# Shaping a helical minibinder against PaaJ

A proline at the start of a helix, directly after a glycine and a cysteine, is the landmark on this face of the phenylacetic acid degradation protein PaaJ.

Target sequence: MTDTQSNQPALAQIWEWLDAVPDPEIPVISLVDLGIVRNVEWGDDRLIVTLTPTYSGCPATSVIRLDVETALAAHGIERVEIKTQIAPPWTTDWLSDKGRARLEEYGIAPPSPAGGPDHCPRCGSPDVTRVSQFGSTPCKAHWRCTSCLEPFDYFKCI

Starting binder, 75 residues: SRRERFERDFRRFLRDFDDDVFYDLMDLFEEMGDRESREFFERPYERLEEVGDRELLFEFAYNMFRQFYEKHFAQ

This is the structural model for those sequences.
């Protein structure tokens, strides 16, 4: 089984397989819903997958590349070239509506035009305060609801 | 200082990707009150080390250094 040119799954199928790959930091959201997967296309002898991480230099990028390769290999696609595309940079516009809902269910406030959470993702109260500018990554900040007293992360771009 | 300890241990880790040095770094993160960074880096490291892809592991280590340094030691 060394001839892969005669067995090329449809791109729509490959997008579905990639939509099953979770983000390693926020496992409730897929790489597709988070907007990291930018393009998928067949080249001459390999599948070409283009990824844009949520911020430059993200350490999770290596795991994402591994996870993409692993998922595709499990479906029989072993010749894969993964390109990291830094321009245009990742933007909150690339989050799907499903992805935003998943973040909120998980207790992470989704990005907001005002630059902070509109409300507590647990109880809905607008009475929230920032605890730390940085969470575990530059794309997250620590916040706290002053009504229900629960801490939560806010997903932001840097 | 903790910055000097971090820089020393990171340099040692890059030399040979020694598990013991990696977990010394994770202990430092926890000592600094940053358990979330420890949790964020520990699982990816274990997965990458198991596969043995040195390019991915180097990329991960370099990005880990930059992210932690910028979070805690950048002025």
């Amino acid at each position: 089984m060394t001839d892969t040119q005669s067995n090329q799954p449809a791109l729509a199928q490959i997008w579905e397989w990639l939509d099953a790959v979770p983000d390693p930091e926020i496992p409730v959201i897929s790489l597709v819903d988070l907007g990291i997967v930018r393009n998928v296309e067949w080249g001459d002898d390999r599948l070409i997958v283009t990824l844009t991480p949520t911020y430059s230099g993200c350490p999770a990028t290596s795991v994402i590349r591994l996870d993409v390769e692993t998922a595709l290999a499990a479906h029989g696609i072993e010749r894969v070239e993964i390109k990291t595309q830094i321009a245009p940079p990742w933007t909150t516009d690339w989050l799907s509506d499903k992805g935003r809902a998943r973040l909120e269910e998980y207790g992470i406030a989704p990005p907001s035009p005002a630059g902070g959470p509109d409300h507590c993702p647990r109880c809905g109260s607008p009475d929230v305060t920032r605890v730390s500018q940085f969470g575990s990554t530059p794309c997250k900040a620590h916040w706290r609801c002053t009504s229900c007293l629960e801490p939560f992360d806010y997903f932001k771009c840097i | 200082s903790r910055r000097e300890r971090f820089e020393r241990d990171f340099r040692r880790f890059l030399r040979d990707f020694d598990d013991d040095v990696f977990y010394d770094l994770m202990d430092l993160f926890e000592e600094m009150g940053d358990r979330e960074s420890r949790e964020f880096f520990e699982r990816p490291y274990e997965r990458l080390e198991e596969v043995g892809d040195r390019e991915l592991l180097f990329e991960f280590a370099y990005n880990m250094f930059r992210q932690f340094y910028e979070k805690h030691f950048a002025q």

All structures here, and all calls on whether binding rises, falls or holds, are computed rather than measured. Each design is built on and compared with the best so far, the working design. Substitutions are always in the binder, and target residues are labelled as such.

## E36T+R47H

From what the model says, E36T+R47H likely diminishes binding. Both substitutions shorten charged side chains on binder helix 3, and threonine is a poorer helix former than glutamate. Neither this design nor the start docks convincingly, so no contact explains the loss.

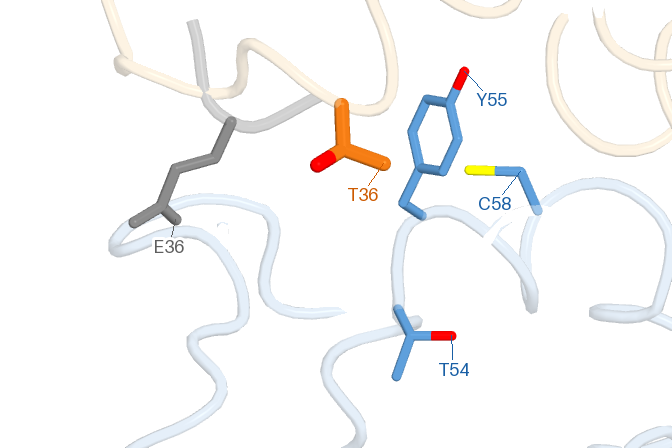
E36T near target T54, Y55 and C58, with the old binder laid onto the new pose (old side chain gray, new orange, target residues blue). Only one of the repeated predictions is pictured each time, with dashes for its possible hydrogen bonds; the text goes by what most predictions agree on, which may be fewer bonds.

## L56T+K71Q

Owing to L56T+K71Q, the complex is predicted to weaken. Helix 4 gives up a hydrophobic leucine and a positive charge. The binder's placement remains uncertain, and either substitution could be responsible.

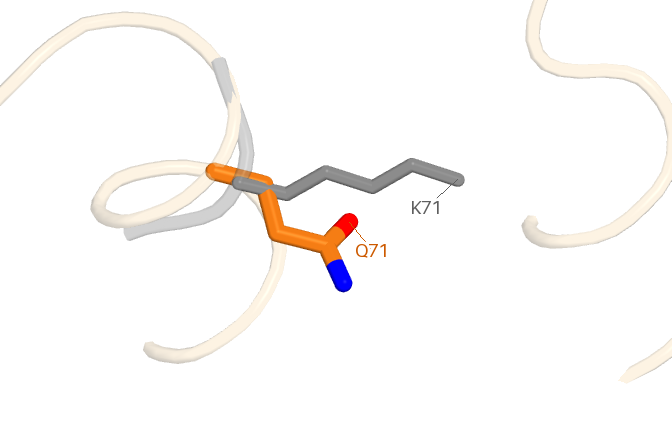
K71Q, with the old binder laid onto the new pose and no target residue nearby.

## F41Y

The predicted effect of F41Y is roughly neutral for binding. Adding a hydroxyl to this helix 3 ring does not settle the binder onto the target, and the phenylalanine stays.

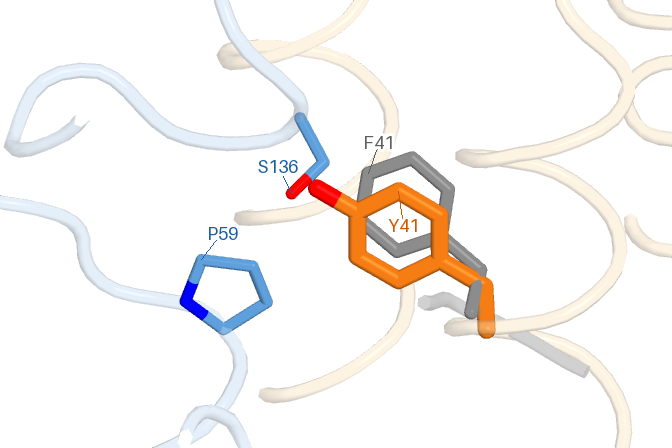
F41Y beside target P59 and S136.

## F40L+P44F

After F40L+P44F, the binder is expected to lose affinity relative to the working design. Helix 3 sheds a proline, and an aromatic ring effectively moves one turn along. Removing proline usually helps a helix, but no reliable binding mode emerges.

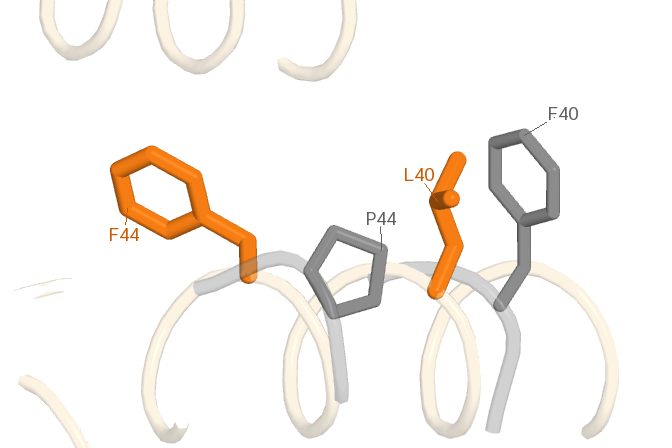
F40L+P44F, with the old binder laid onto the new pose and no target residue in range.

## L48V

If the binder is given L48V, it is predicted to bind worse. Valine is shorter and β-branched, so it may cost reach or helix stability, though there is no dependable interface to check this against.

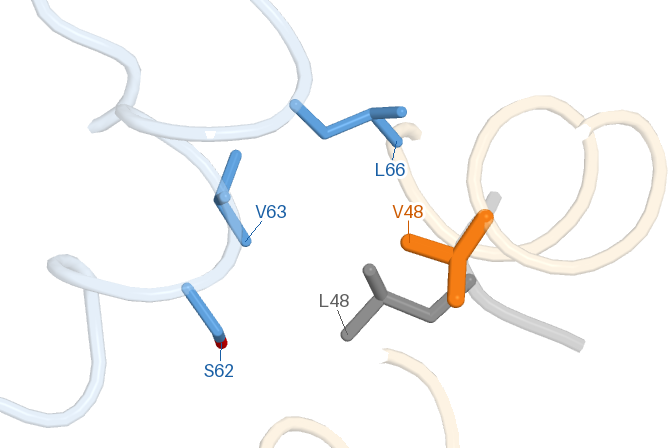
L48V beside target S62, V63 and L66.

## R47K+E59F

As a result of R47K+E59F, predicted affinity is lost. Position 47 keeps its charge, while position 59 trades an acid for an aromatic ring. Docking is still unresolved, leaving the cause open.

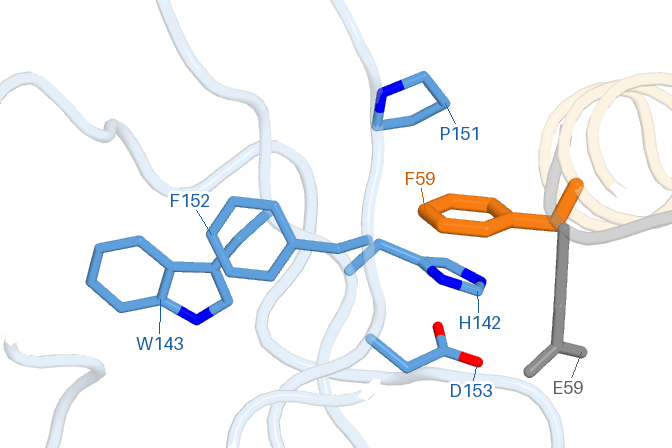
E59F near target H142, W143 and F152, with the old binder laid onto the new pose.

## L48K+F60L

The model suggests that L48K+F60L diminishes binding. One hydrophobic side chain becomes charged and another shrinks. Less nonpolar surface is a possible reason, but no trustworthy contacts back it up. The start remains the working design.

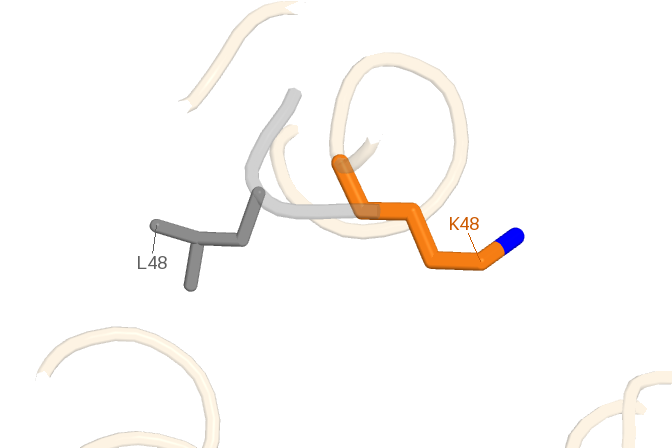
L48K, with the old binder laid onto the new pose and no target residue close by.

## P44F+Q67F

With P44F+Q67F, the modelled complex strengthens, and this becomes the working design. For the first time the binder has a well-defined position: F44 on helix 3 rests against target P24 and V63, and F67 on helix 4 meets target F134 and P138.

Both patches are nonpolar and suit a phenyl ring, and losing the proline may also regularize helix 3. P44F brought no gain alongside F40L, and Q67F is untested alone, so the credit goes to the pair.

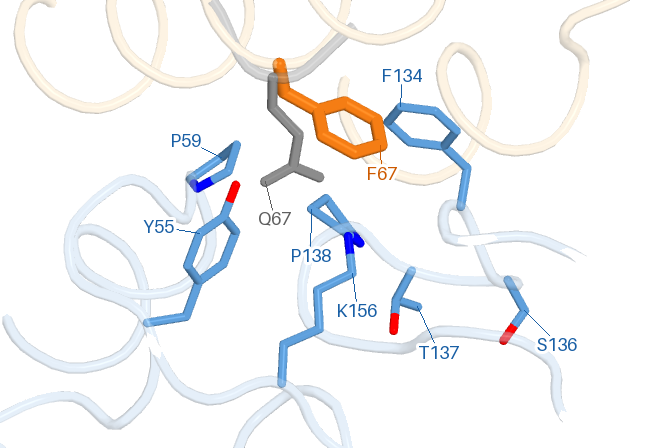
Q67F among target Y55, P59, F134 and P138.

## S37Q

The computed effect of S37Q is strongly unfavorable for binding. Binder S37 has no consistent target contact at this stage, yet glutamine here leaves the complex without a defined arrangement. The contacts do not explain this, although the longer side chain may lack room.

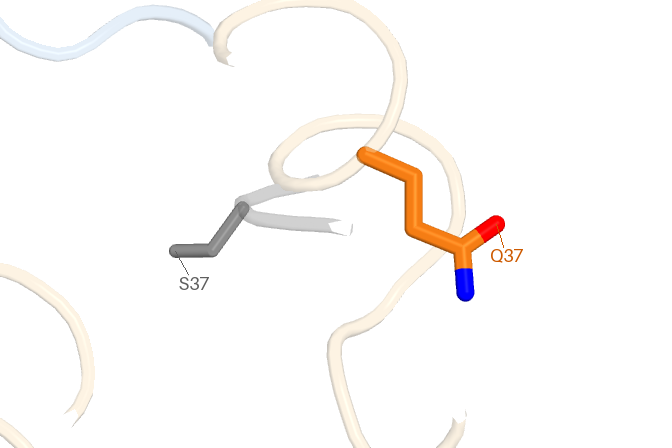
S37Q laid onto the earlier design's pose, with no target residue near enough to draw.

## F44I+D53S

After F44I+D53S, expect lower affinity than the working design's. Binder I44 keeps target V63 but exchanges target P24 for A60. S53 removes a negative charge from beside target E69, which ought to relieve repulsion.

Elsewhere, binder L48 and L56 gain contacts with target S62, and N63 hydrogen bonds to the target C58 backbone, while R47 leaves target L66 and F60 stops packing against target S62. Losing the ring's reach at 44 may outweigh the gains, but the two substitutions are not separated.

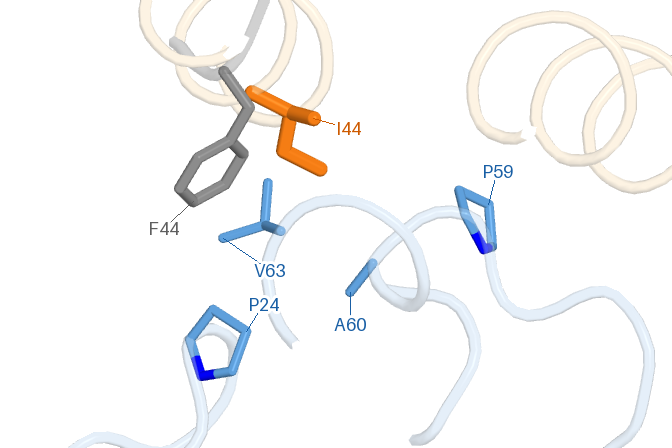
F44I among target P24, P59, A60 and V63.

## F60R

Given F60R, the binder is predicted to bind far worse. Its F60 lies against target P59, S62 and V63, with a backbone hydrogen bond to that serine. With arginine, the binder no longer docks reliably, plausibly because this largely nonpolar spot cannot compensate for a buried charge.

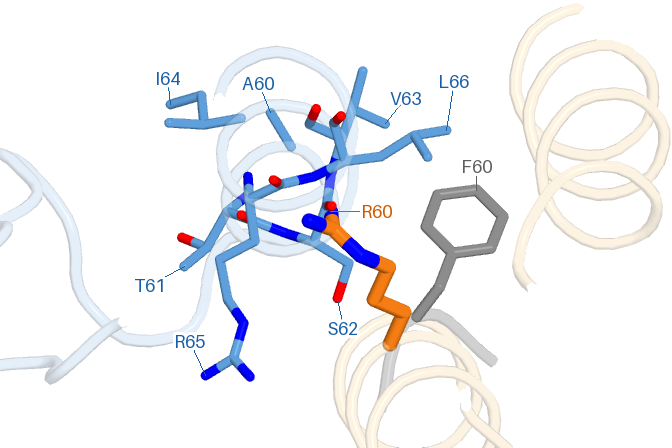
F60R laid onto the earlier design's pose, beside target residues A60 through L66.

## E42D

As a result of E42D, predicted affinity is essentially neither gained nor lost. Neither acid keeps contact with the target, so shortening the side chain while preserving its charge probably matters little. E42 stays.

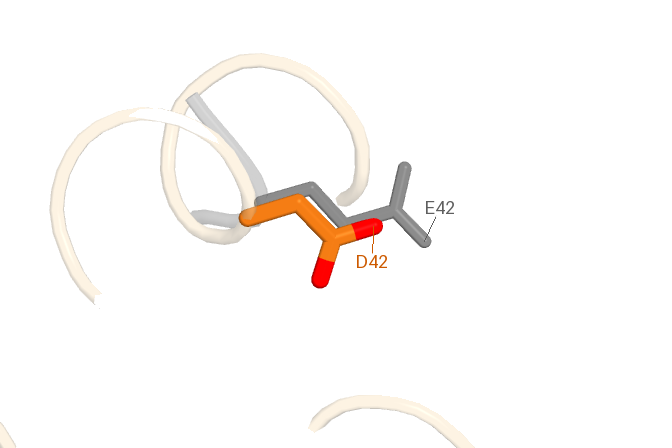
E42D, with no target residue close enough to draw.

## E59N+F67N

According to the model, E59N+F67N sharply diminishes binding. Binder E59 forms a salt bridge with target R65, and F67 covers target F134 and P138. Asparagine supplies neither the charge nor the broad nonpolar face, and the binder's placement becomes uncertain. Either loss, or both, could explain the drop.

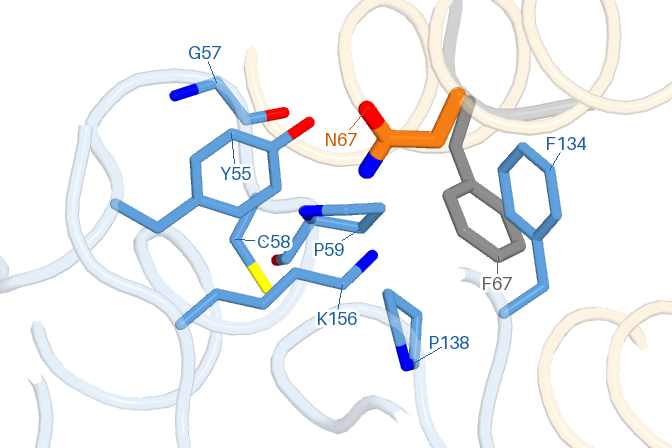
F67N laid onto the earlier design's pose, near target Y55, P59, F134 and P138.

## R2L+V51A

Owing to R2L+V51A, the complex is predicted to strengthen, and both substitutions are carried forward. Position 2, on helix 1, engages the target neither before nor after. Binder A51 touches target L66 as valine did, while L48 gains target S62 and R47 loses target L66.

Alanine favors helices and might let helix 3 settle more comfortably, but an indirect contribution from R2L cannot be excluded.

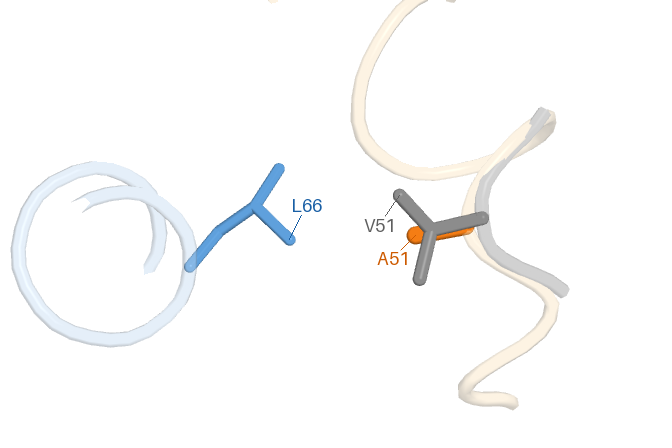
V51A beside target L66.

## N63M

The predicted effect of N63M is unfavorable for binding. Binder N63 sits against target G57 and P59, whereas methionine contacts target C58 and P59. Binder F40 also picks up target E25, without rescuing the design. A compact amide probably suits the backbone of this target loop better than a longer, nonpolar chain.

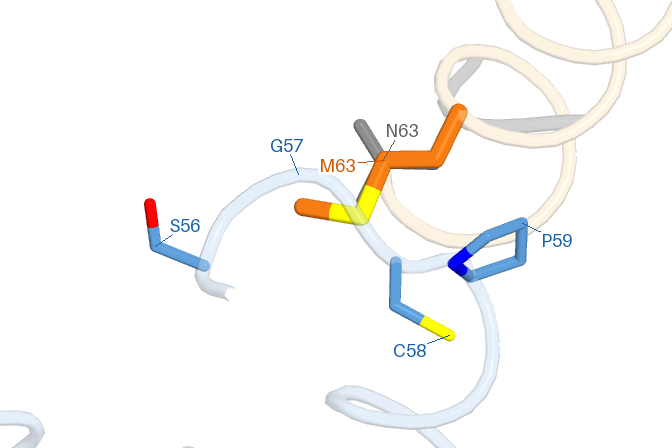
N63M beside target S56, G57, C58 and P59.

## F40L

After F40L, the binder is expected to gain affinity, making this the new working design. F40 contacts target P59, A60, T137 and P138, while leucine lies against target E25 instead. Its neighbors fill in: S37 hydrogen bonds to the target S136 backbone, F41 reaches target P59, and F44 adds target A60.

The smaller residue seems to let the rest of helix 3 seat better. The same substitution lost out when paired with P44F in the starting binder, which lacked F67, so context probably matters.

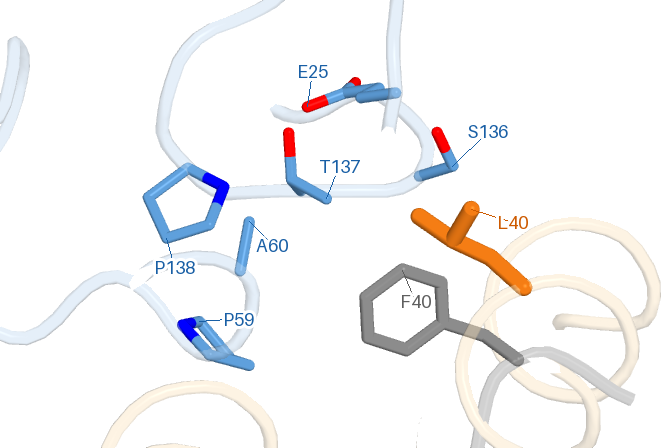
F40L among target E25, P59, A60, S136, T137 and P138.

## F44N

If the binder is given F44N, the model expects it to bind far worse. F44 spans target P24, P59, A60 and V63, and asparagine retains only V63. Binder L40, F41 and L48 also lose their respective contacts with target E25, P59 and V63, although F60 gains packing against target S62 and V63. This lone substitution suggests that a large hydrophobe at 44 supports the whole helix 3 face.

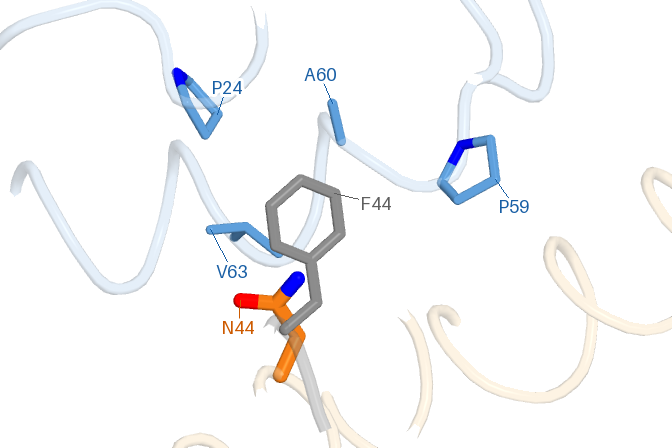
F44N among target P24, P59, A60 and V63.

## A51F+F60R

As a result of A51F+F60R, much predicted affinity is lost. Binder A51 fits against target L66 and F60 against target P59, but the variant has no dependable binding mode. F60R was already severely damaging alone and could account for this, so the design says little about bulk at 51.

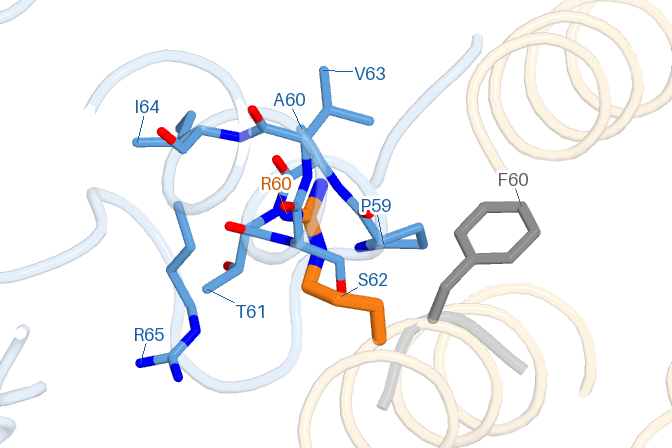
F60R laid onto the earlier design's pose, beside target residues P59 through R65.

## S37G+L40F

From what the model says, S37G+L40F likely causes a large drop in binding. Glycine loses the serine's hydrogen bond to the target S136 backbone and only grazes that residue. F40 keeps target E25 and regains T137 and P138, while binder F60 and Q75 pick up target V63 and F134, respectively.

However, F41 leaves target P59, F44 leaves target A60, and L48 leaves target V63. Restoring the ring probably undoes the improved seating, and flexible glycine may add to the damage, though their shares are unknown.

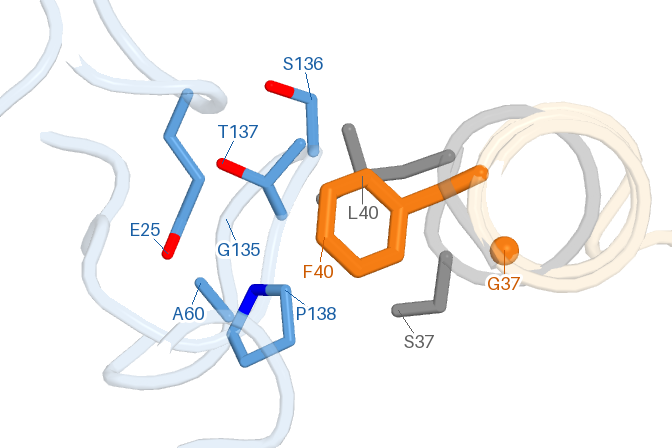
S37G+L40F near target E25, A60, S136, T137 and P138.

## What PaaJ wants from a binder

The best design overall carries R2L+F40L+P44F+V51A+Q67F. It has a confidently modelled interface and is predicted to bind far better than the start.

Final sequence: SLRERFERDFRRFLRDFDDDVFYDLMDLFEEMGDRESRELFERFYERLEEAGDRELLFEFAYNMFRFFYEKHFAQ

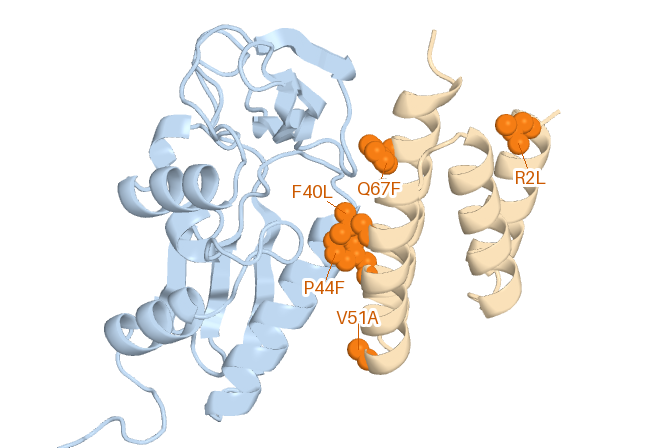
The final complex, with the target pale blue, the binder pale orange and side chains that differ from the start as orange spheres.

The predictions favor two helices presenting a hydrophobic face around target P59. Binder F41, F44 and F60 all touch that proline, with F44 extending to target P24, A60 and V63. The case for large nonpolar side chains is clearest at 44 and 60. F67 adds a ring against the target loop from F134 to P138, while L48, a small A51 and L56 gather around target L66.

At the edges, the models favor compact polar residues that meet target backbone: S37 with target S136, and N63 with target C58. Leucine is preferred over phenylalanine at 40. Salt bridges join binder E59 to target R65 and binder R47 to target D67, while E36 hydrogen bonds to target H142 and K71 to the target G135 backbone, though none of these charged positions is tested alone.

The predictions argue most strongly against arginine at 60, a small polar residue at 44 and glutamine at 37, and also against methionine at 63. Binder D53 still sits near the like charge of target E69, and whether removing that charge alone would help remains open.